Researcher: The target is an acyl-CoA thioesterase from Alphaproteobacteria: MSLPKILAAAEAGGDSLTASIPDTWMQGRTAYGGLTAALALEAAMRSQPDLPPLRSAQIAFVGPLAGEVTVKTELLRRGRTAAFIEAQVFTDGKLGLKALFVFMVGLESSIDYAASARPEVPNYADAAPAMANPDPKFFTGNLEYRHALPLEERHTPDFMRWVRLNERDGLDPMVELMAIGDALPPAAMALFERPGPISSMTWQINLLAAAPATTDGWWLSRSTADLARHGSSSQLMQHWNADREPVMSGIQSVAIFV

The starting nanobody is: QLQLVESGGGLVQPGGSLRLSCEASGFTFSDSDMAWYRQAPGKQRELVAFILSNGYISYADSVKGRFTISRDNAKNTVYLQMNSLRPEDTAIYYCAKVVFLWDTAFRLYWGKGTPVTVSS

Structure prediction before any mutation:
């Protein structure tokens, strides 16, 4: 069941949204963080009329989420230029995710600046397909990946891939970006010699476009780690559309058990 | 220590066949996931097929129905049977051991490669 179908089957009620997470969106014993963040955002967007574009999100991955989930929303403040909405996601009455979303209008400004370098990588059409997920019940089966960096063995904590959802019809672009924004491996994994447990703890997200758009669902994503030591990693995350225009950036705190 | 030695490449006419072999040493082959990759001149190295230790197999769309991957754990060998070869199959073919660190994060250990040329 695709993300559009999960959202179409979800039941809204007042300041809540109830949805069912299929096994095909799991990452071990918990649902994929990009999916649960996207559900939280969808609930927040349904809770209020006429919201301006999403500008930022702060997410804490508090506990496991699976199966039937309930998203509860609360309007914290809504003024002329910005709205603040809290969302919480529960499985069996237990909190698994907490998010703060900020929606803000575009304002006229005397400042117009971007320091973004356009990545010099193959276009998605020319990029080599990434290895398919061998486990049909892992969340990555809902996405397509292509390598933006050469497959040369690298011990550098820097992953860069073209990514798209297999099914995307009817998604708000911000919900789509949330869903793909956590799809790369944690960057510190490039430093591992053997598999080991790793878990995202928090995610700060900034939207860089009011109306992000792309070609054929393809987004370019990069994750890099600045530091990995003492069971912790800080990772920077950057996203562009198919024309290499920046659309979203973020940072995660990641727990490392190696 | 870890070694992957490919053989069986060569020159072949379109529509022909080749069978590539990769002998492995320096690790427990029967517990290991294996793959074939290829790299055409001026192109990125790309997945052709993989075979997991549990028997799961997958192919790139461009080779489905024409190529068959197999393994012989008693001989520590992985094979690629290539049929109905086309000029676009011209590449250096690499055997790889795959170590999954996470579902889509893996480390690849490459062999030397064996060249395959498909031309009239």
């Amino acid at each position: 069941m695709s993300l559009p179908k999960i959202l179409a089957a979800a039941e809204a009620g007042g300041d809540s949204l109830t949805a069912s997470i299929p096994d095909t969106w799991m990452q071990g014993r918990t649902a994929y963080g990009g999916l649960t963040a996207a559900l939280a955002l969808e609930a927040a967007m349904r809770s209020q009329p006429d919201l301006p574009p999403l500008r930022s999100a702060q997410i804490a991955f508090v506990g496991p989420l699976a199966g039937e989930v309930t998203v509860k929303t609360e309007l914290l403040r809504r003024g002329r230029t910005a709205a603040f909405i809290e969302a919480q996601v529960f499985t069996d009455g237990k909190l698994g995710l907490k998010a703060l979303f900020v929606f803000m209008v575009g304002l006229e400004s005397s400042i117009d600046y971007a320091a973004s370098a356009r990545p010099e990588v193959p276009n998605y059409a020319d990029a080599a397909p990434a290895m398919a997920n061998p486990d049909p019940k892992f969340f990555t089966g809902n996405l397509e990946y292509r390598h933006a960096l050469p497959l040369e063995e690298r011990h550098t904590p820097d992953f860069m891939r073209w990514v798209r959802l297999n099914e995307r019809d009817g998604l708000d672009p911000m919900v789509e970006l949330m869903a793909i924004g956590d799809a790369l491996p944690p960057a510190a994994m490039a430093l591992f010699e053997r598999p080991g447990p790793i878990s995202s703890m928090t995610w700060q997200i900034n939207l860089l476009a009011a109306a992000p758009a792309t070609t054929d669902g393809w987004w370019l994503s990069r994750s890099t780690a600045d530091l990995a030591r003492h069971g912790s990693s800080s990772q920077l995350m950057q996203h562009w559309n198919a024309d290499r225009e920046p659309v979203m950036s973020g940072i995660q705190s990641v727990a490392i058990f190696v | 220590q870890l070694q992957l030695v490919e053989s069986g490449g060569g020159l072949v006419q379109p529509g022909g066949s080749l069978r590539l072999s990769c002998e492995a040493s320096g690790f427990t082959f029967s517990d290991s996931d294996m793959a074939w990759y290829r790299q055409a001149p001026g192109k990125q190295r790309e997945l052709v097929a993989f075979i997991l230790s549990n028997g799961y197999i997958s192919y790139a769309d461009s080779v489905k129905g024409r190529f068959t991957i197999s393994r012989d754990n008693a001989k520590n060998t992985v094979y690629l049977q290539m049929n109905s070869l086309r000029p676009e199959d011209t590449a250096i073919y690499y055997c790889a051991k795959v170590v999954f660190l996470w579902d889509t994060a893996f480390r690849l250990y490459w062999g030397k490669g064996t060249p395959v040329t498909v031309s009239s």

Modeller: Every structure and every effect on binding described here comes from computation, not from experiment.

Researcher: What does D103S/R107S do in the binder's CDR3 loop?

Modeller: Binder D103 touches target F138 and hydrogen-bonds to T140, while binder R107 hydrogen-bonds to target H155 and the backbone of A190 and F192. Predicted binding is weaker, so the starting sequence remains the working design. No reliable pose emerges, but serine is probably too short to replace arginine's bonds.

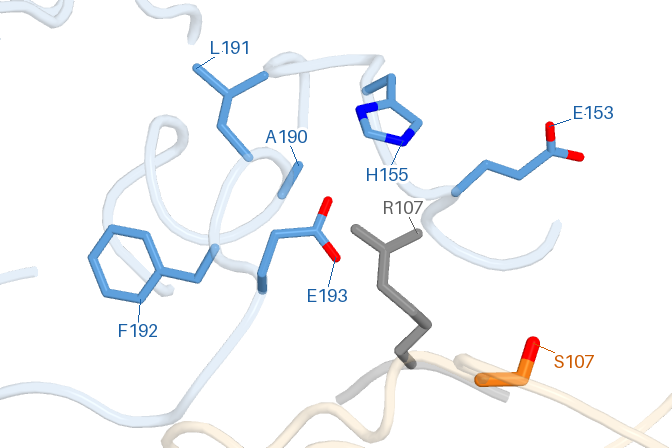
R107S is shown near target H155, A190 and F192, with the old side chain gray, the new one orange and the target's residues blue. Each close-up shows one of several predicted models, with close polar atoms joined by dashes; only those that persist from model to model count as bonds in the text.

Researcher: What about L101V/A105W, in the same loop?

Modeller: Binder L101 lies against target M189, F192, R194 and P195, and binder A105 against target P185. The pair is expected to hurt and is dropped. The new contacts are uncertain. Valine may fall short of this largely nonpolar patch, or tryptophan may be too bulky.

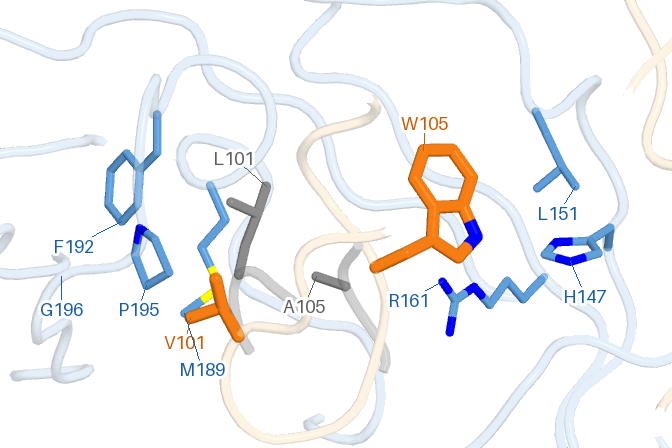
L101V/A105W is shown with target R161, M189, F192 and P195.

Researcher: And Y56F/L101Q?

Modeller: Binder Y56, in CDR2, rests on target P134, and L101 occupies that same nonpolar patch. Predicted binding is reduced, and neither substitution is kept. With no dependable structure, I can only suggest that glutamine's polar amide suits the patch poorly, though losing the tyrosine hydroxyl could also matter.

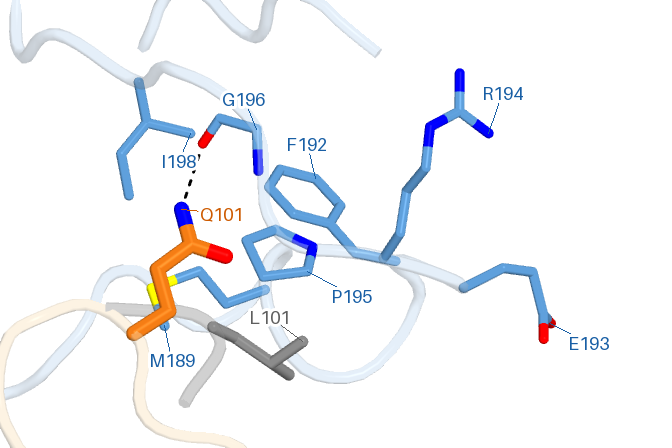
L101Q is shown beside target M189, F192, R194 and P195.

Researcher: How does W102V/T104D fare?

Modeller: Binder W102 spreads over target Q27, F138, F139, L184, P185 and M189. Binder T104 touches target T140 and Y145 and hydrogen-bonds to R161. This design is less likely to bind, by the model, and is set aside. Its placement is unresolved. Aspartate might pair with arginine in principle, but it may fit poorly in threonine's space, and the two substitutions cannot be separated.

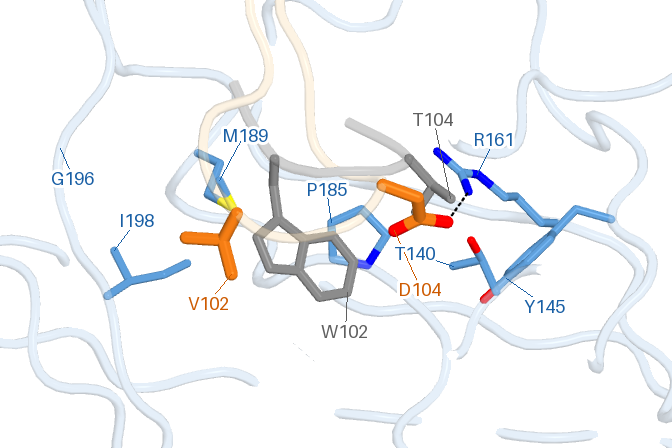
W102V/T104D is shown with target T140, Y145, R161, P185 and M189.

Researcher: Suppose both positions get nonpolar side chains, with W102M/T104L?

Modeller: That again replaces the ring on target P185 and M189 and the threonine bonded to target R161. Predicted binding is weaker, so the working design stands. There is no trustworthy pose to inspect, but leucine cannot make threonine's side-chain hydrogen bond, which may contribute.

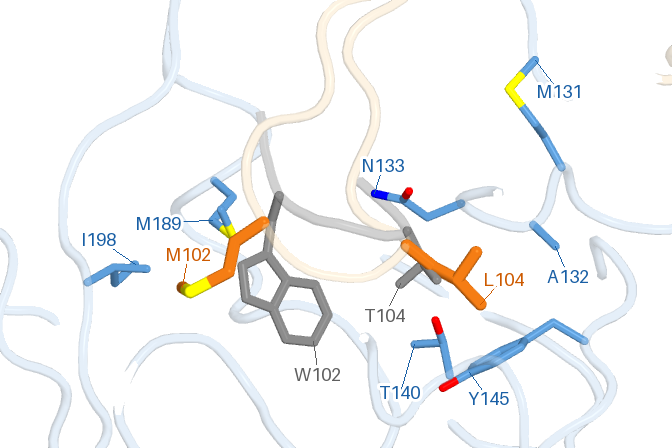
W102M/T104L is shown near target A132, T140, Y145 and M189.

Researcher: What happens with L101W/L108Y?

Modeller: Binder L101 sits in the patch around target F192, whereas binder L108 only grazes target E153. Enlarging both is expected to hurt, and the leucines stay. The model cannot place this design with confidence. Possibly a rigid tryptophan fits the patch less well than leucine, despite being hydrophobic.

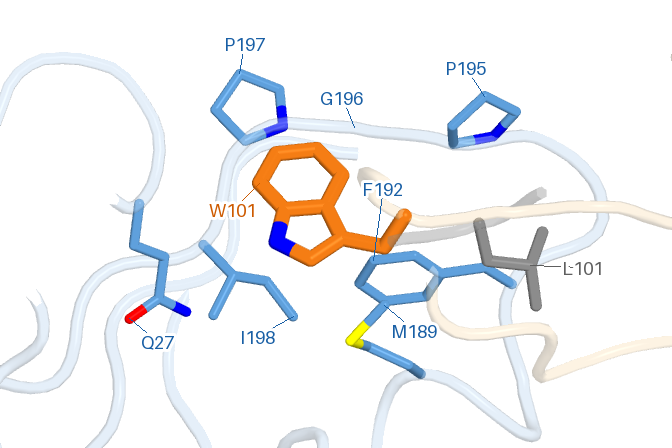
L101W is shown beside target M189, F192, P195 and I198.

Researcher: What does S58T/T104A give?

Modeller: Binder S58, in CDR2, has no lasting contact with the target, while T104 bonds to target R161 and touches T140 and Y145. Predicted binding is reduced, and the pair is discarded. Although the new arrangement is unclear, losing the hydroxyl and some packing at 104 seems the likelier cause.

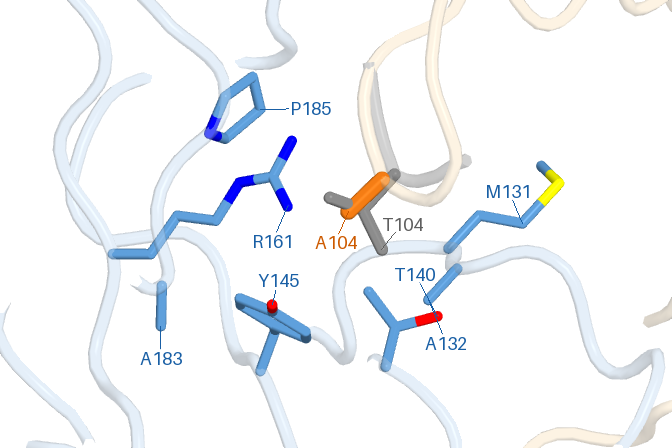
T104A is shown with target T140, Y145 and R161.

Researcher: And the polar pair L101E/T104Q?

Modeller: These replace the leucine against target M189 and F192 and the threonine beside target Y145 and R161. By the model, the design is less likely to bind, so it is not carried forward. No firm pose is available. Glutamate would bring charge to a mostly nonpolar surface, and glutamine may be too long for threonine's site.

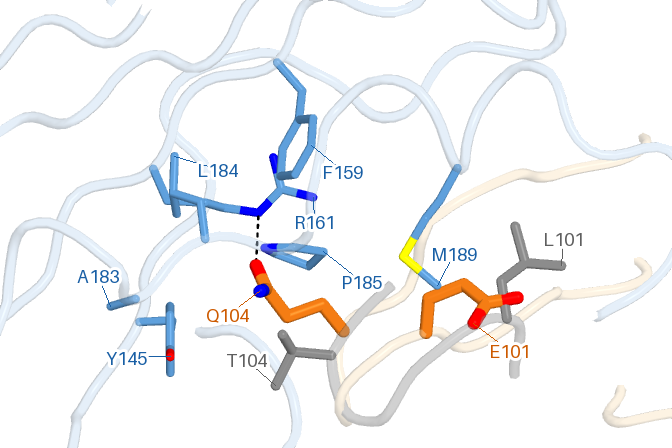
L101E/T104Q is shown near target Y145, R161, P185 and M189.

Researcher: What if F106I/Y109A removes two aromatic rings from CDR3?

Modeller: Binder F106 leans on target M131, and binder Y109 just brushes target E193. Predicted binding is essentially unchanged, and the working design stays as it is. The binder shifts, with I106 meeting target F159 and A109 making no steady contact. Binder V99, D103 and L108 gain contacts with target P195, Y145 and E193, respectively, while binder Q44, L52 and L101 lose links to target A128, P134 and F192. These gains and losses may cancel.

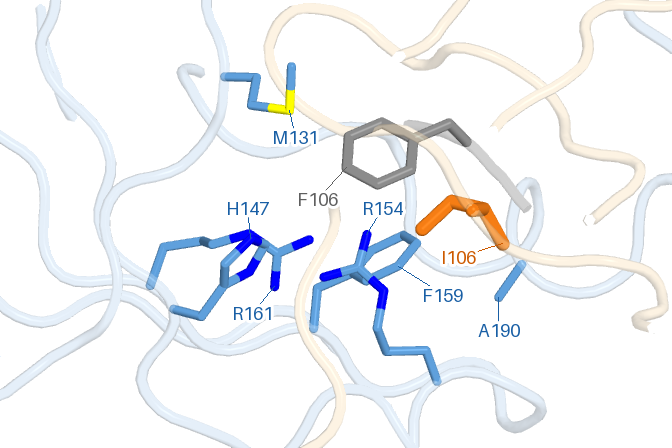
F106I is shown with target M131, F159 and R161.

Researcher: How about F100Y/F106S?

Modeller: Both binder phenylalanines touch target M131. Predicted binding is about the same, and the substitutions are not adopted. In a shifted pose, Y100 only skims target P195 and S106 has no stable partner. Binder L101 loses target F192 and R194, and binder D103 loses target F138. The contacts do not explain why this costs so little, but neither phenylalanine appears essential.

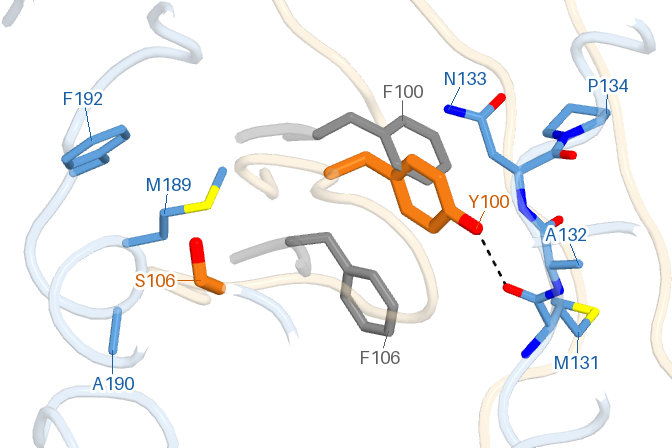
F100Y/F106S is shown near target M131, A132, N133 and M189.

Researcher: What is the effect of F50N/R107S?

Modeller: Binder F50, in CDR2, covers target M131, and R107 bonds to target H155, A190 and F192. The combination is expected to hurt and is left behind. Its contacts cannot be assigned reliably. It shares R107S with an earlier weaker design, which points toward the arginine, although losing the ring at 50 could contribute.

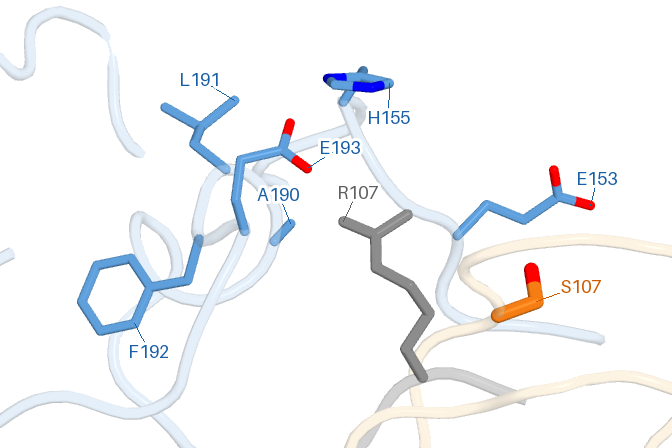
R107S is shown beside target H155, A190, F192 and E193.

Researcher: And F50Y/T104D?

Modeller: This adds a hydroxyl to the ring on target M131 and replaces the threonine bonded to target R161. Predicted binding is weaker, leaving the working design in place. The pose is uncertain, but F50Y is the milder change, so I suspect the aspartate. A nearby positive charge does not guarantee that an acid fits.

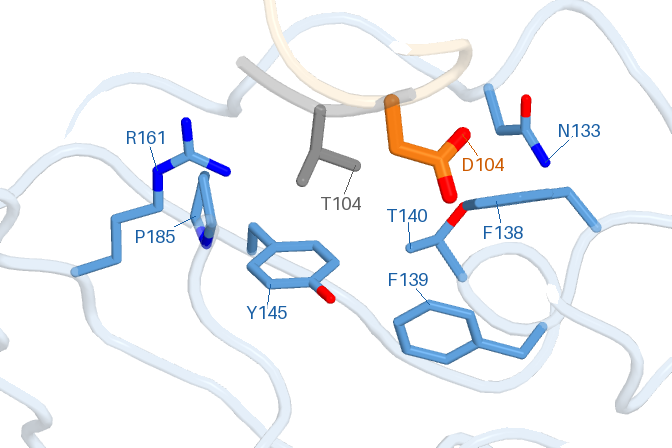
T104D is laid onto the earlier design's pose, near target T140, Y145 and R161.

Researcher: What comes of F100W/D103S?

Modeller: Binder F100 touches target M131, and D103 contacts target F138 and bonds to T140. Predicted binding is much stronger, and this becomes the working design. W100 extends across target M131, A132 and N133. S103 touches target F138 and T140, hydrogen-bonds to Q27 and T140, and forms a backbone-to-backbone bond with N133.

Elsewhere, binder Y56 gains target P136, binder F106 gains target E152, and R107 trades its bond to target H155 for one to the R154 backbone. Framework Y37 loses target L151, and framework Q44 loses its bond to target A128. The larger ring and smaller serine may let CDR3 settle closer along the target loop, though neither can be credited alone. D103S also appears in the weaker D103S/R107S design, which casts further suspicion on R107S.

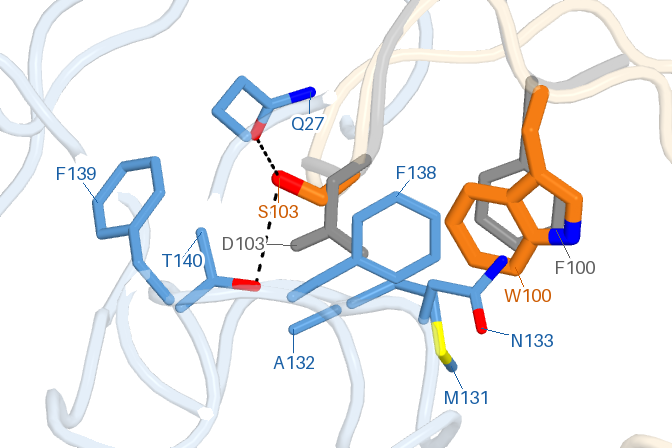
F100W/D103S is shown with target Q27, M131, A132, N133, F138 and T140.

Researcher: On that background, what does Y56N/V99Y do?

Modeller: Binder Y56 now lies along target P134, D135 and P136, while binder V99 hardly reaches target P195. The design is far less likely to bind, by the model, and is dropped. It has no well-defined pose. Aromatic rings stack well on prolines, so asparagine may forfeit useful packing, or tyrosine at 99 may crowd the loop.

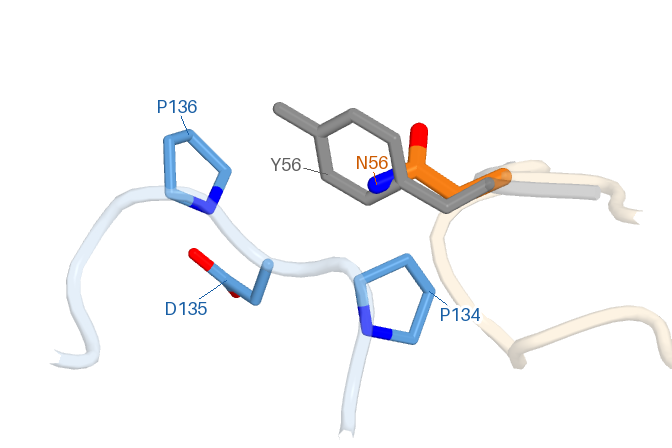
Y56N is laid onto the earlier design's pose, beside target P134, D135 and P136.

Researcher: What about W100N/W102Y?

Modeller: Binder W100 covers target M131 through N133, and W102 touches target Q27, F139, T140, L184, P185, P186 and M189. Predicted binding is sharply reduced, so the working design is retained. The new contacts are unresolved. Asparagine probably cannot replace the broad ring at 100, but the effect of W102Y is not isolated.

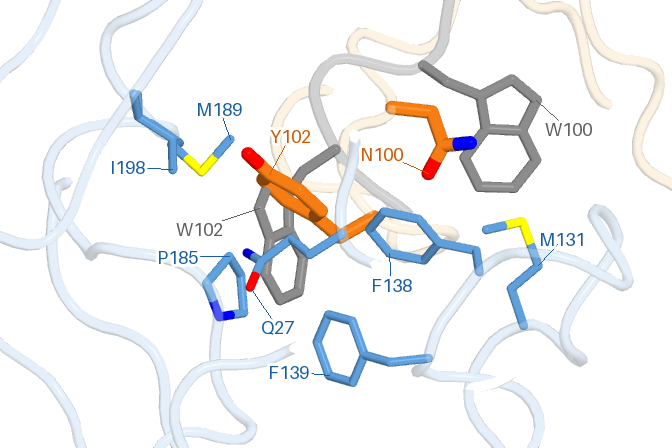
W100N/W102Y is shown near target Q27, M131, F139, P185 and M189.

Researcher: How does Y56F/R107S compare?

Modeller: Binder Y56 rests on target P134 through P136. In the working design, R107 touches target E153 and H155, bonds to the backbone of R154, A190 and F192, and forms a salt bridge with E193. The pair is expected to hurt greatly and is rejected. No convincing pose results, but every design carrying R107S fares worse, plausibly because serine lacks both the reach and the charge for this network.

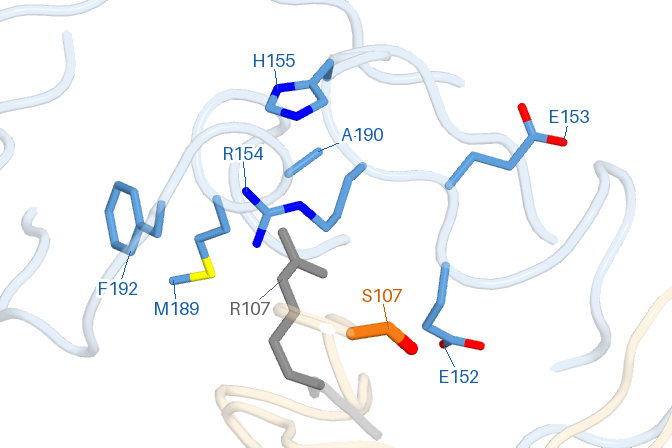
R107S is shown with target E153, R154, H155, A190 and F192.

Researcher: And W102D/A105L?

Modeller: Binder W102 spans the surface from target Q27 and F139 to P185 and M189, and binder A105 touches target F159 and P185. Predicted binding is improved, and both substitutions join the working design. D102 keeps only target P185 and M189, while L105 holds target F159 and P185 and adds M189. Binder L52 gains target D135, while binder L101 and F106 lose target M189 and E152, respectively.

Leucine may fill the nonpolar space better than alanine, perhaps helped by the removal of the nearby tryptophan. The contacts do not explain why aspartate is accepted, and neither substitution is tested alone. Still, a residue with many contacts can prove replaceable, and the earlier weaker designs involving 102 all change 100 or 104 too.

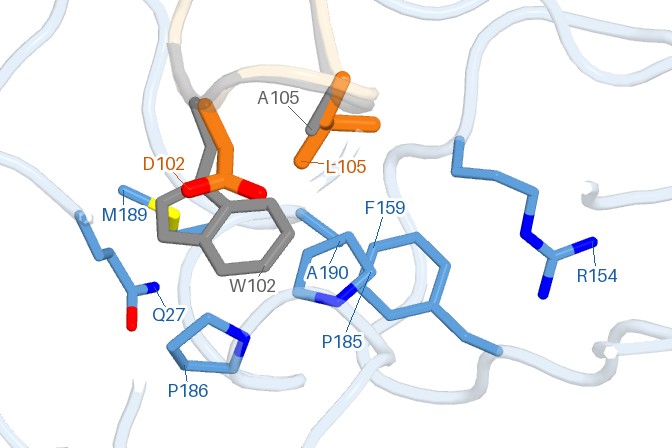
W102D/A105L is shown beside target Q27, F159, P185 and M189.

Researcher: Which design is best overall?

Modeller: The one carrying F100W/W102D/D103S/A105L. Its predicted binding is much stronger than that of the start, with moderate confidence in the modelled interface. Its sequence is: QLQLVESGGGLVQPGGSLRLSCEASGFTFSDSDMAWYRQAPGKQRELVAFILSNGYISYADSVKGRFTISRDNAKNTVYLQMNSLRPEDTAIYYCAKVVWLDSTLFRLYWGKGTPVTVSS

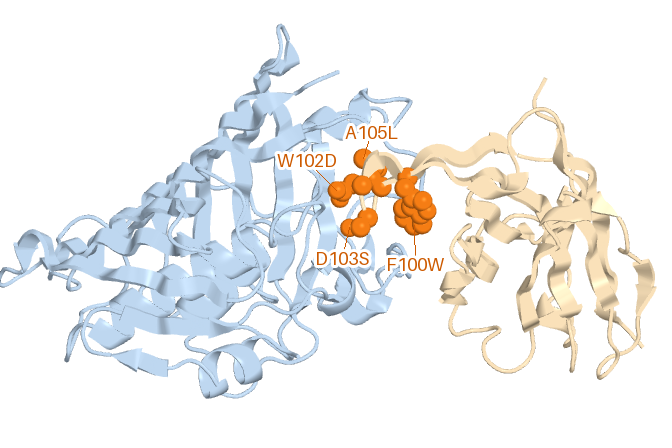
The whole final complex is shown with the target pale blue, the binder pale orange and the side chains that differ from the start as orange spheres.

Researcher: What does this target want from a binder?

Modeller: The predictions favor an interface carried by CDR3, though paired substitutions make each preference an inference. They favor tryptophan at 100 along target A132 and N133, together with a small serine at 103 that bonds to target T140 and, through its backbone, to N133. Medium-sized nonpolar side chains suit the hydrophobic surfaces, with binder L101 on target F192 and P195, and binder L105, accompanied by D102, on target F159, P185 and M189. The polar anchors are binder T104, bonded to target R161, and binder R107, reaching the target backbone and E193. In CDR2, Y56 supplies a ring against target P134 and P136.

Binder positions 106 and 109 appear tolerant, and 102 need not be large when 105 is leucine. The predictions argue against shortening R107 to serine, replacing T104, making L101 smaller, bulkier or polar, or exchanging the rings at 56 and 100 for asparagine.